Improving a nanobody against ParM

A histidine on one helix of the chromosome segregation protein ParM stands out at this binding site, surrounded by aromatic and small side chains from a nanobody. All structures and outcomes here are computed, and none is measured.

Target sequence: MRMSTVQKDILLLLYEHSGRGNQAVSFSAISMFTLLNQHRARPVPVTDFRRACHKLLAIGLVEKYRDEQSQKVVFRLSAEGKTSASLLYCR

Starting nanobody, numbered sequentially along the chain: QVQLQESGGGLVQAGGSLRLSCAASGTIFGIHVTGWYRQAPGKERELVASINTGGRTIYADSVKGRFTISRDNAKNTVYLQMNSLKPEDTAVYYCAVTDIKRGGRLRITVYWGQGTQVTVSS

Co-folded model of the target and the binder:
């Protein structure tokens, strides 16, 4: 399956922040969206970001859950997502 | 290549304050994001606050109004001022620098510090 540029960016952002799978790290949707757009000359619209997140969830490369303390939905890389990101990230 | 040294952690009573520092050494060029993350036992590491080279900040909702992130570019140091501390703020706090390059293929590099313990007693 071919991934969009936004899907690849999200996957690699999570992968690198997790120490390439060595640490469990989670992000709120707002944190991911803001980090994704931090250095872009033309920011990704929120609708494109949401669509990319839904696709990554649907194909099982990211997982979402509700943090019980904050009641916020957070995202993390799945085991399958770590494998996919390592293959995508290769130079 | 980049080394990060956190300091300022410790034991504090609820309602108290601490100031964390993250001093960077080595080569950091261009635009990057520096963030504070925290990890309590049995939980995943979460973003607390971040600041980019232009000064734009992000805060986790749980710390908004209580924590302030700031940067001293002359010292290559980022600070986290933590006020009105609560027992649930107890965690190891980690500094991280994220370097994002978009020439050709996206390249993301994250440098982590070793962490500093913050303990808030009730």
């Amino acid at each position: 399956m071919r991934m969009s540029t936004v899907q690849k960016d999200i996957l690699l952002l999570l992968y690198e922040h997790s120490g390439r799978g060595n640490q469990a790290v989670s992000f709120s949707a707002i944190s991911m969206f803001t980090l994704l757009n931090q250095h872009r000359a033309r920011p990704v619209p929120v609708t494109d970001f949401r669509r990319a997140c839904h696709k990554l969830l649907a194909i099982g490369l990211v997982e979402k859950y509700r943090d019980e303390q904050s009641q916020k939905v957070v995202f993390r890389l799945s085991a399958e997502g770590k494998t996919s990101a390592s293959l995508l990230y290769c130079r | 290549q980049v080394q990060l040294q956190e300091s300022g952690g410790g034991l504090v009573q609820a309602g108290g304050s601490l100031r964390l520092s993250c001093a960077a050494s080595g080569t950091i060029f261009g635009i990057h994001v520096t963030g504070w993350y925290r990890q309590a036992p049995g939980k995943e590491r979460e973003l607390v606050a971040s600041i980019n080279t232009g000064g734009r900040t992000i805060y986790a909702d749980s710390v908004k109004g209580r924590f302030t992130i700031s940067r001293d570019n002359a010292k290559n140091t980022v600070y986290l001022q933590m006020n009105s501390l609560k027992p649930e703020d107890t965690a190891v706090y980690y500094c991280a620098v994220t370097d994002i390059k978009r020439g050709g293929r996206l390249r993301i590099t994250v440098y982590w510090g070793q962490g500093t313990q913050v303990t808030v007693s009730s």

That histidine, ParM His17, meets the binder's framework residues Tyr37 and Trp112, plus Thr98 and Val110 of CDR3, the third binding loop. Each step edits the binder, beginning from the best design so far.

1. Arg56Ser shortens a CDR2 residue that has no lasting contact with the target. Predicted affinity is about the same, and the edit is dropped. Ser56 hydrogen-bonds to ParM Gln38 through its backbone, which needs no particular side chain.

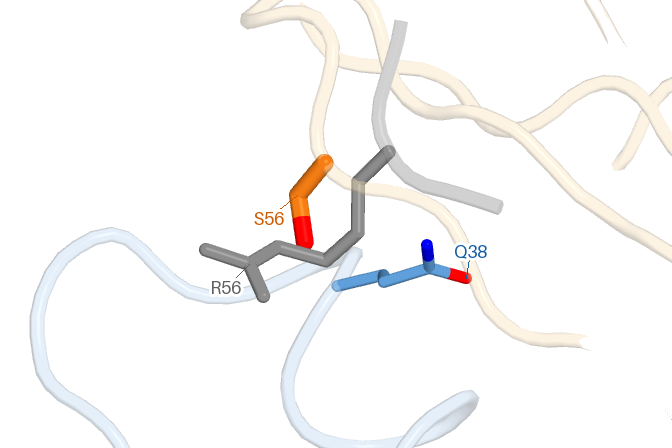
Arg56Ser beside ParM Gln38, with the old side chain gray, the new one orange and target residues blue. Dashes in these pictures mark polar contacts in a single prediction; the description keeps to bonds found in a majority of the models.

2. Arg102Tyr and Val110Ile change CDR3. Arg102 forms a salt bridge with ParM Asp9 and lies against the like-charged Arg40, while Val110 touches ParM Glu16 and His17. The pair is inferior by the score. No reliable binding arrangement emerges, so lost charge and added bulk both remain possible causes.

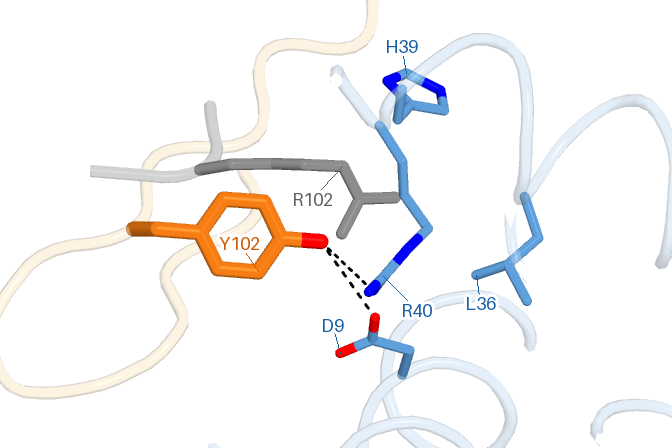
Arg102Tyr with ParM Asp9, Leu36, His39 and Arg40.

3. His32Asn replaces a CDR1 residue that grazes ParM His39, and Arg105Leu replaces a CDR3 residue bonded to the backbone of ParM Leu88. The score hardly moves. Asn32 makes no lasting contact, and Leu105 rests against ParM Asp9 and His39. The binder's Thr98 switches its hydrogen bond from His17 to His39, and its Arg102 loses the salt bridge. Gains and losses may cancel.

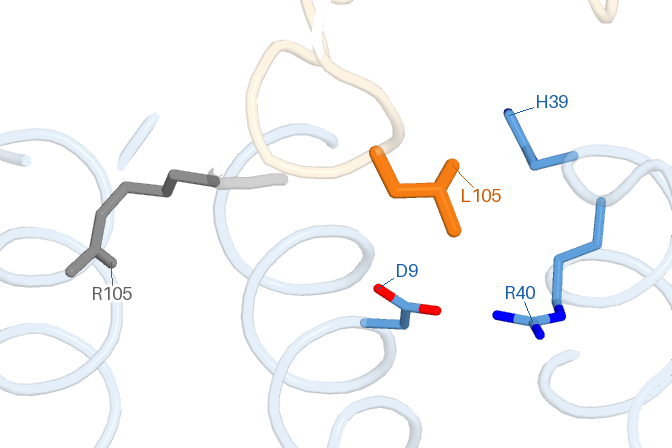
Arg105Leu with ParM Asp9, His39 and Arg40, the old binder overlaid on the new pose.

4. His32Asn now comes alone, replacing the ring that brushes ParM His39. Predicted affinity holds level. Asn32 finds no steady partner, suggesting that the light touch contributes little.

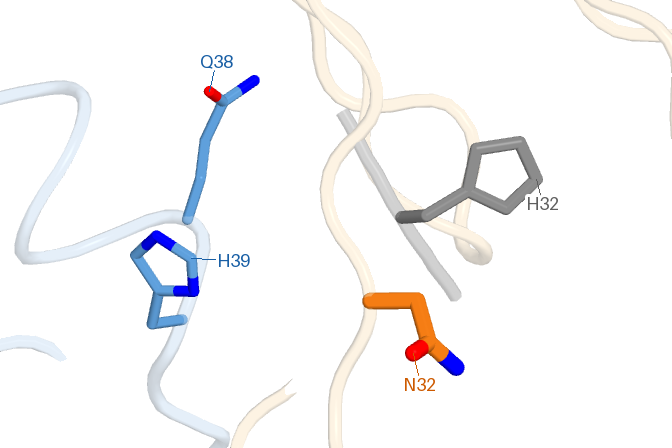
His32Asn near ParM Gln38 and His39.

5. Arg105Gln removes the charge from the residue bonded to ParM Leu88's backbone. By the score, the designs are comparable. Gln105 bonds to the backbone of ParM Leu88 and Tyr89, and binder Arg56 to that of ParM Asn37. A neutral amide apparently serves as well as arginine here.

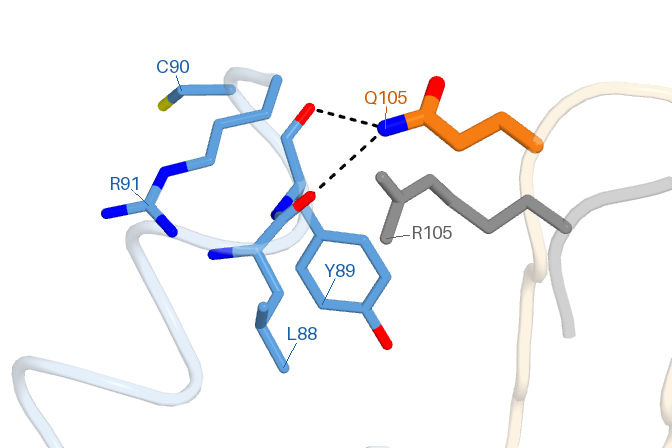
Arg105Gln with ParM Leu88, Tyr89, Cys90 and Arg91.

6. Ile31Tyr enlarges a CDR1 residue lying against ParM His39, and Thr98Gln lengthens one that touches and hydrogen-bonds to ParM His17. Predicted affinity decreases. The variant cannot be placed with confidence; crowding near either histidine is plausible, but neither edit can be singled out.

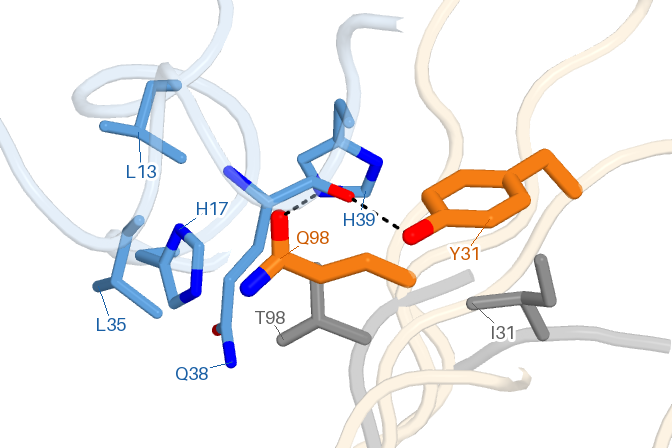
Thr98Gln and Ile31Tyr with ParM Leu13, His17, Leu35, Gln38 and His39.

7. Arg102Thr puts a short, neutral side chain in place of the arginine beside ParM Asp9 and Arg40. The result is inferior by the score, with no dependable model of the complex. Arginine's reach and charge may both matter, since losing the salt bridge in step 3 carries no net cost.

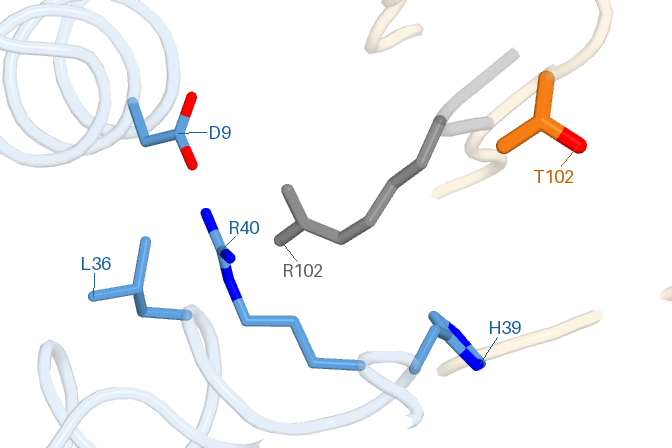
Arg102Thr overlaid on the earlier pose, with ParM Asp9, Leu36, His39 and Arg40.

8. Thr98Ser trims a methyl group from the residue bonded to ParM His17, and Gly104Arg adds a side chain at a CDR3 position without steady contacts. Predicted affinity increases greatly, making this the best design so far. Ser98 hydrogen-bonds to ParM His39 through both backbone and side chain, while Arg104 has no lasting partner. Binder Ile31 gains contact with ParM Ala41 and binder Arg107 with ParM Tyr89, as Leu106 leaves the target's Asp9. Serine may let the loop settle against His39, or replacing glycine may stiffen it. The edits are not separated, and both carry forward.

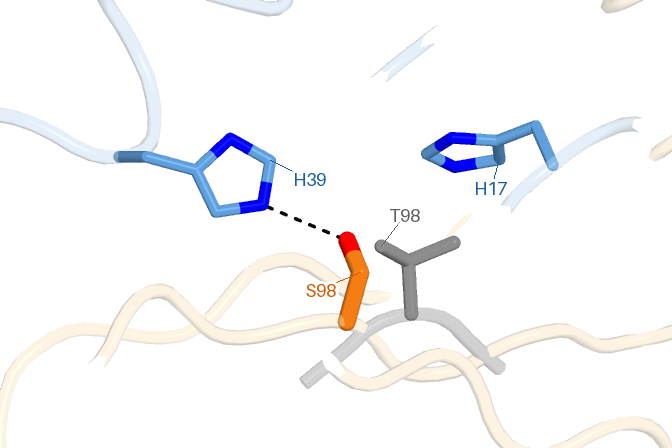
Thr98Ser with ParM His17 and His39.

9. Arg107Phe replaces a CDR3 residue that lies against ParM Tyr89 and bonds to its backbone, and Val110Leu extends the residue touching ParM Glu16 and His17. This design is far inferior by the score. Phe107 keeps the packing, but its ring cannot supply the hydrogen bond. Leu110 adds a backbone bond to Glu16. Among other shifts, binder Ile31 leaves ParM His39 and binder Leu106 leaves ParM Lys8, suggesting a disturbed fit.

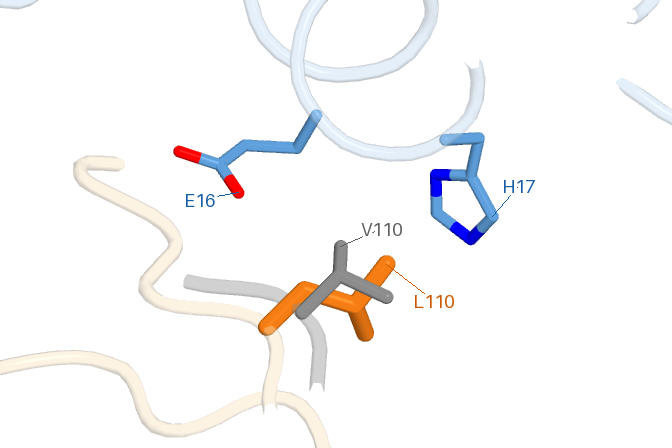
Val110Leu with ParM Glu16 and His17.

10. Arg105Ser shortens a side chain that now bonds to the backbone of ParM Arg91. Predicted affinity is essentially unchanged. Ser105 makes no stable contact, so that bond seems dispensable.

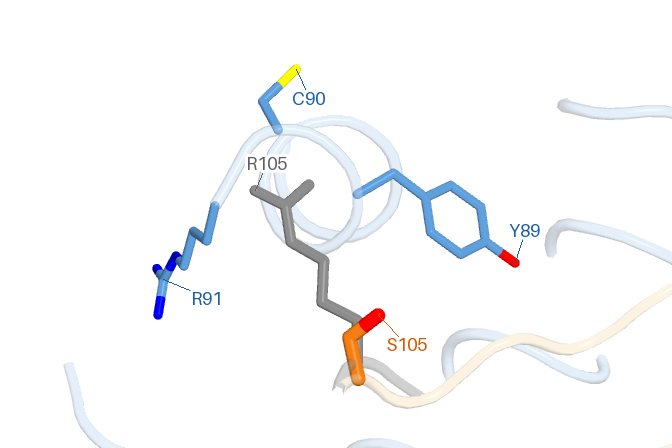
Arg105Ser near ParM Tyr89, Cys90 and Arg91.

11. Val110Leu returns alone, at the contact with ParM Glu16 and His17. Predicted affinity decreases. Leu110 again adds a backbone bond to Glu16, but despite some gains elsewhere, binder Leu106 loses ParM Lys8 and Leu12, and binder Asn52 stops packing against ParM Gln38. The longer side chain probably displaces its neighbours. The larger drop in step 9 suggests that Arg107Phe adds its own cost.

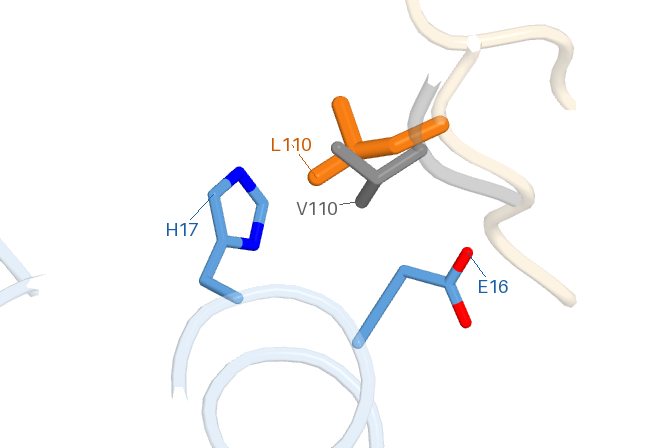
Val110Leu beside ParM Glu16 and His17.

12. Arg105Lys keeps a positive charge on the residue bonded to ParM Arg91's backbone. The score is much the same. Lysine preserves that bond, as another long donor might, although binder Arg107 no longer rests on ParM Tyr89.

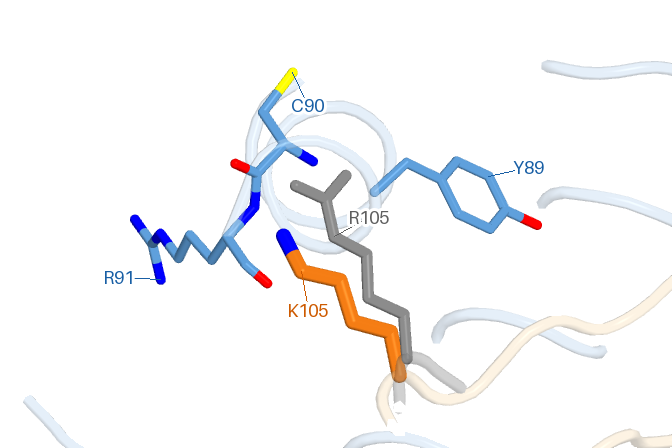
Arg105Lys near ParM Tyr89, Cys90 and Arg91.

13. Ser50Lys replaces a small CDR2 residue whose backbone and hydroxyl both hydrogen-bond to ParM Gln38. Predicted affinity decreases sharply. No trustworthy arrangement is found, but a long, charged side chain probably lacks room against this helix.

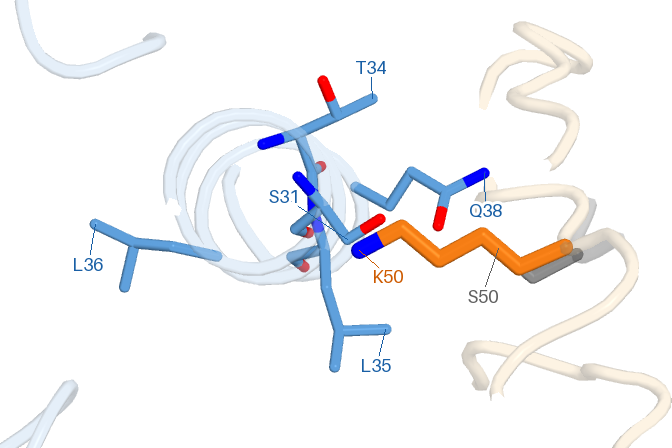
Ser50Lys overlaid on the earlier pose, with ParM Ser31, Thr34, Leu35, Leu36 and Gln38.

14. Ile58Leu moves the branch point of a CDR2 side chain touching ParM Thr34 and Gln38. The variant is superior by the score and becomes the best design so far. Leu58 lies against ParM Ser31, Thr34 and Leu35. Its shape seems to suit the helix's nonpolar surface, even though binder Arg45 loses a bond to ParM Gln23 and contact with Val25.

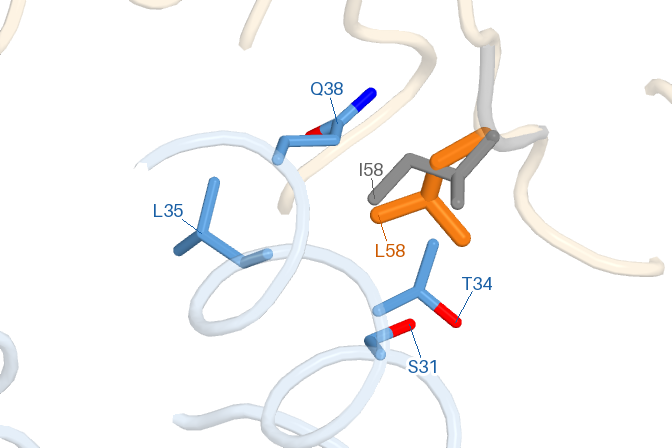
Ile58Leu with ParM Ser31, Thr34, Leu35 and Gln38.

15. Arg56Ser is repeated, now with Arg56's backbone bonded to ParM Gln38. Predicted affinity stays roughly level. Serine keeps the same bond, again suggesting that the side chain matters little.

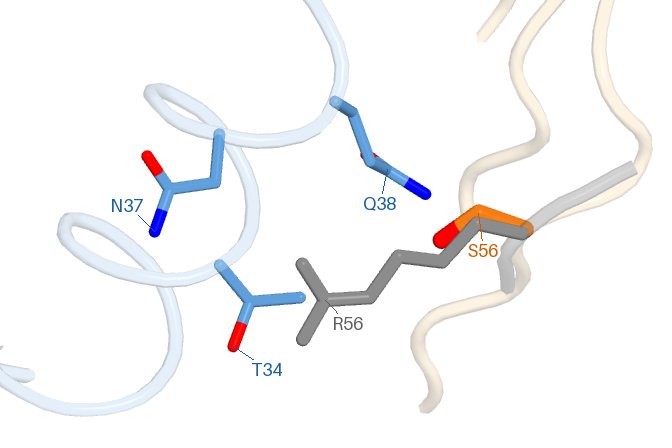
Arg56Ser with ParM Thr34, Asn37 and Gln38.

16. His32Asn recurs in a design where His32 has no lasting target contact. Here predicted affinity decreases. Asn32 has no partner either, and although binder Leu58 loses ParM Leu35, the local contacts do not explain the result. An edit that is neutral in one design can be costly in another.

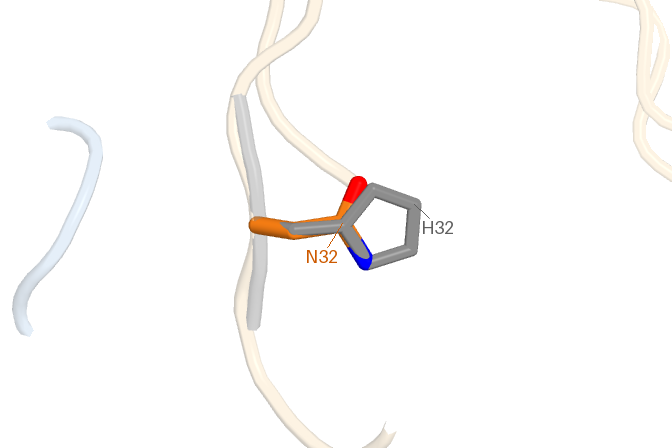
His32Asn, with no target residue close enough to draw.

17. Ile100Leu reshapes a CDR3 residue resting on ParM His39, and Arg105Leu replaces one that now touches ParM Arg91 and bonds to Tyr89's backbone. By the score, the pair is inferior. Leu100 only grazes His39, and Leu105 only brushes ParM Asp9. Binder Ile31 loses ParM His39 and Ala41, and binder Tyr37 stops packing against His17. Because position 105 tolerates earlier edits, Ile100Leu is the likelier cause, though it is not tested alone.

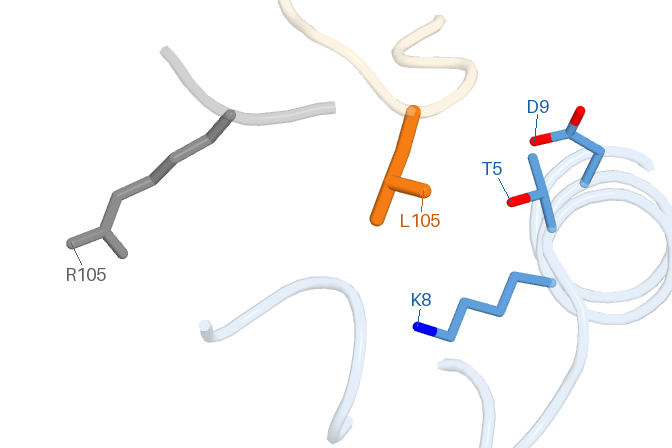
Arg105Leu with ParM Thr5, Lys8 and Asp9, the old binder overlaid on the new pose.

The best design overall comes from step 14 and carries Ile58Leu, Thr98Ser and Gly104Arg. It is far superior to the start by the score, and its interface is predicted with moderate confidence.

Final sequence: QVQLQESGGGLVQAGGSLRLSCAASGTIFGIHVTGWYRQAPGKERELVASINTGGRTLYADSVKGRFTISRDNAKNTVYLQMNSLKPEDTAVYYCAVSDIKRGRRLRITVYWGQGTQVTVSS

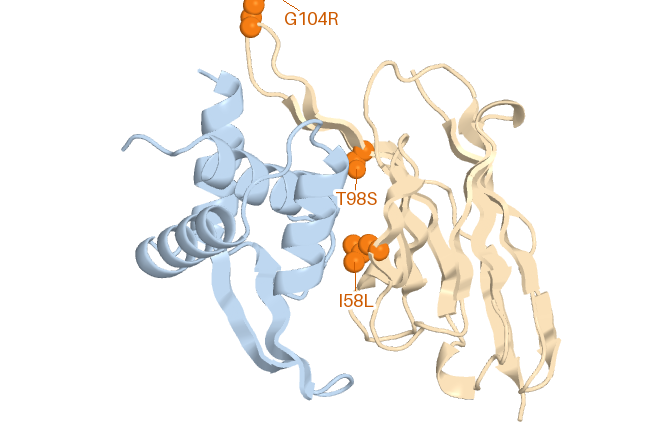
The final complex, with ParM pale blue, the binder pale orange and side chains that differ from the start as orange spheres.

Against ParM, the predictions favor a close fit along the helix running from its Ser31 to His39. On the binder, that means leucine at 58 against Thr34 and Leu35, a small hydrogen-bonding serine at 50 beside Gln38, and isoleucines at 31 and 100 against His39. Serine at 98, also facing His39, is favored together with arginine at 104. Elsewhere, the predictions prefer compact valine at 110 against the target's Glu16 and His17, arginine at 102 near its Asp9, and probably arginine at 107.

The modelled interface also rests on framework residues that no step tests: aromatic Tyr37 and Trp112 around ParM His17, nonpolar Leu47 on ParM Phe27, and acidic Glu44 and Asp61 paired with ParM Arg76 and Lys72. Binder positions 56 and 105 appear tolerant. For predicted affinity, avoid a long, charged residue at 50, extra bulk at 110 and loss of arginine at 102, and do not assume that a residue without contacts, such as His32, is free to change.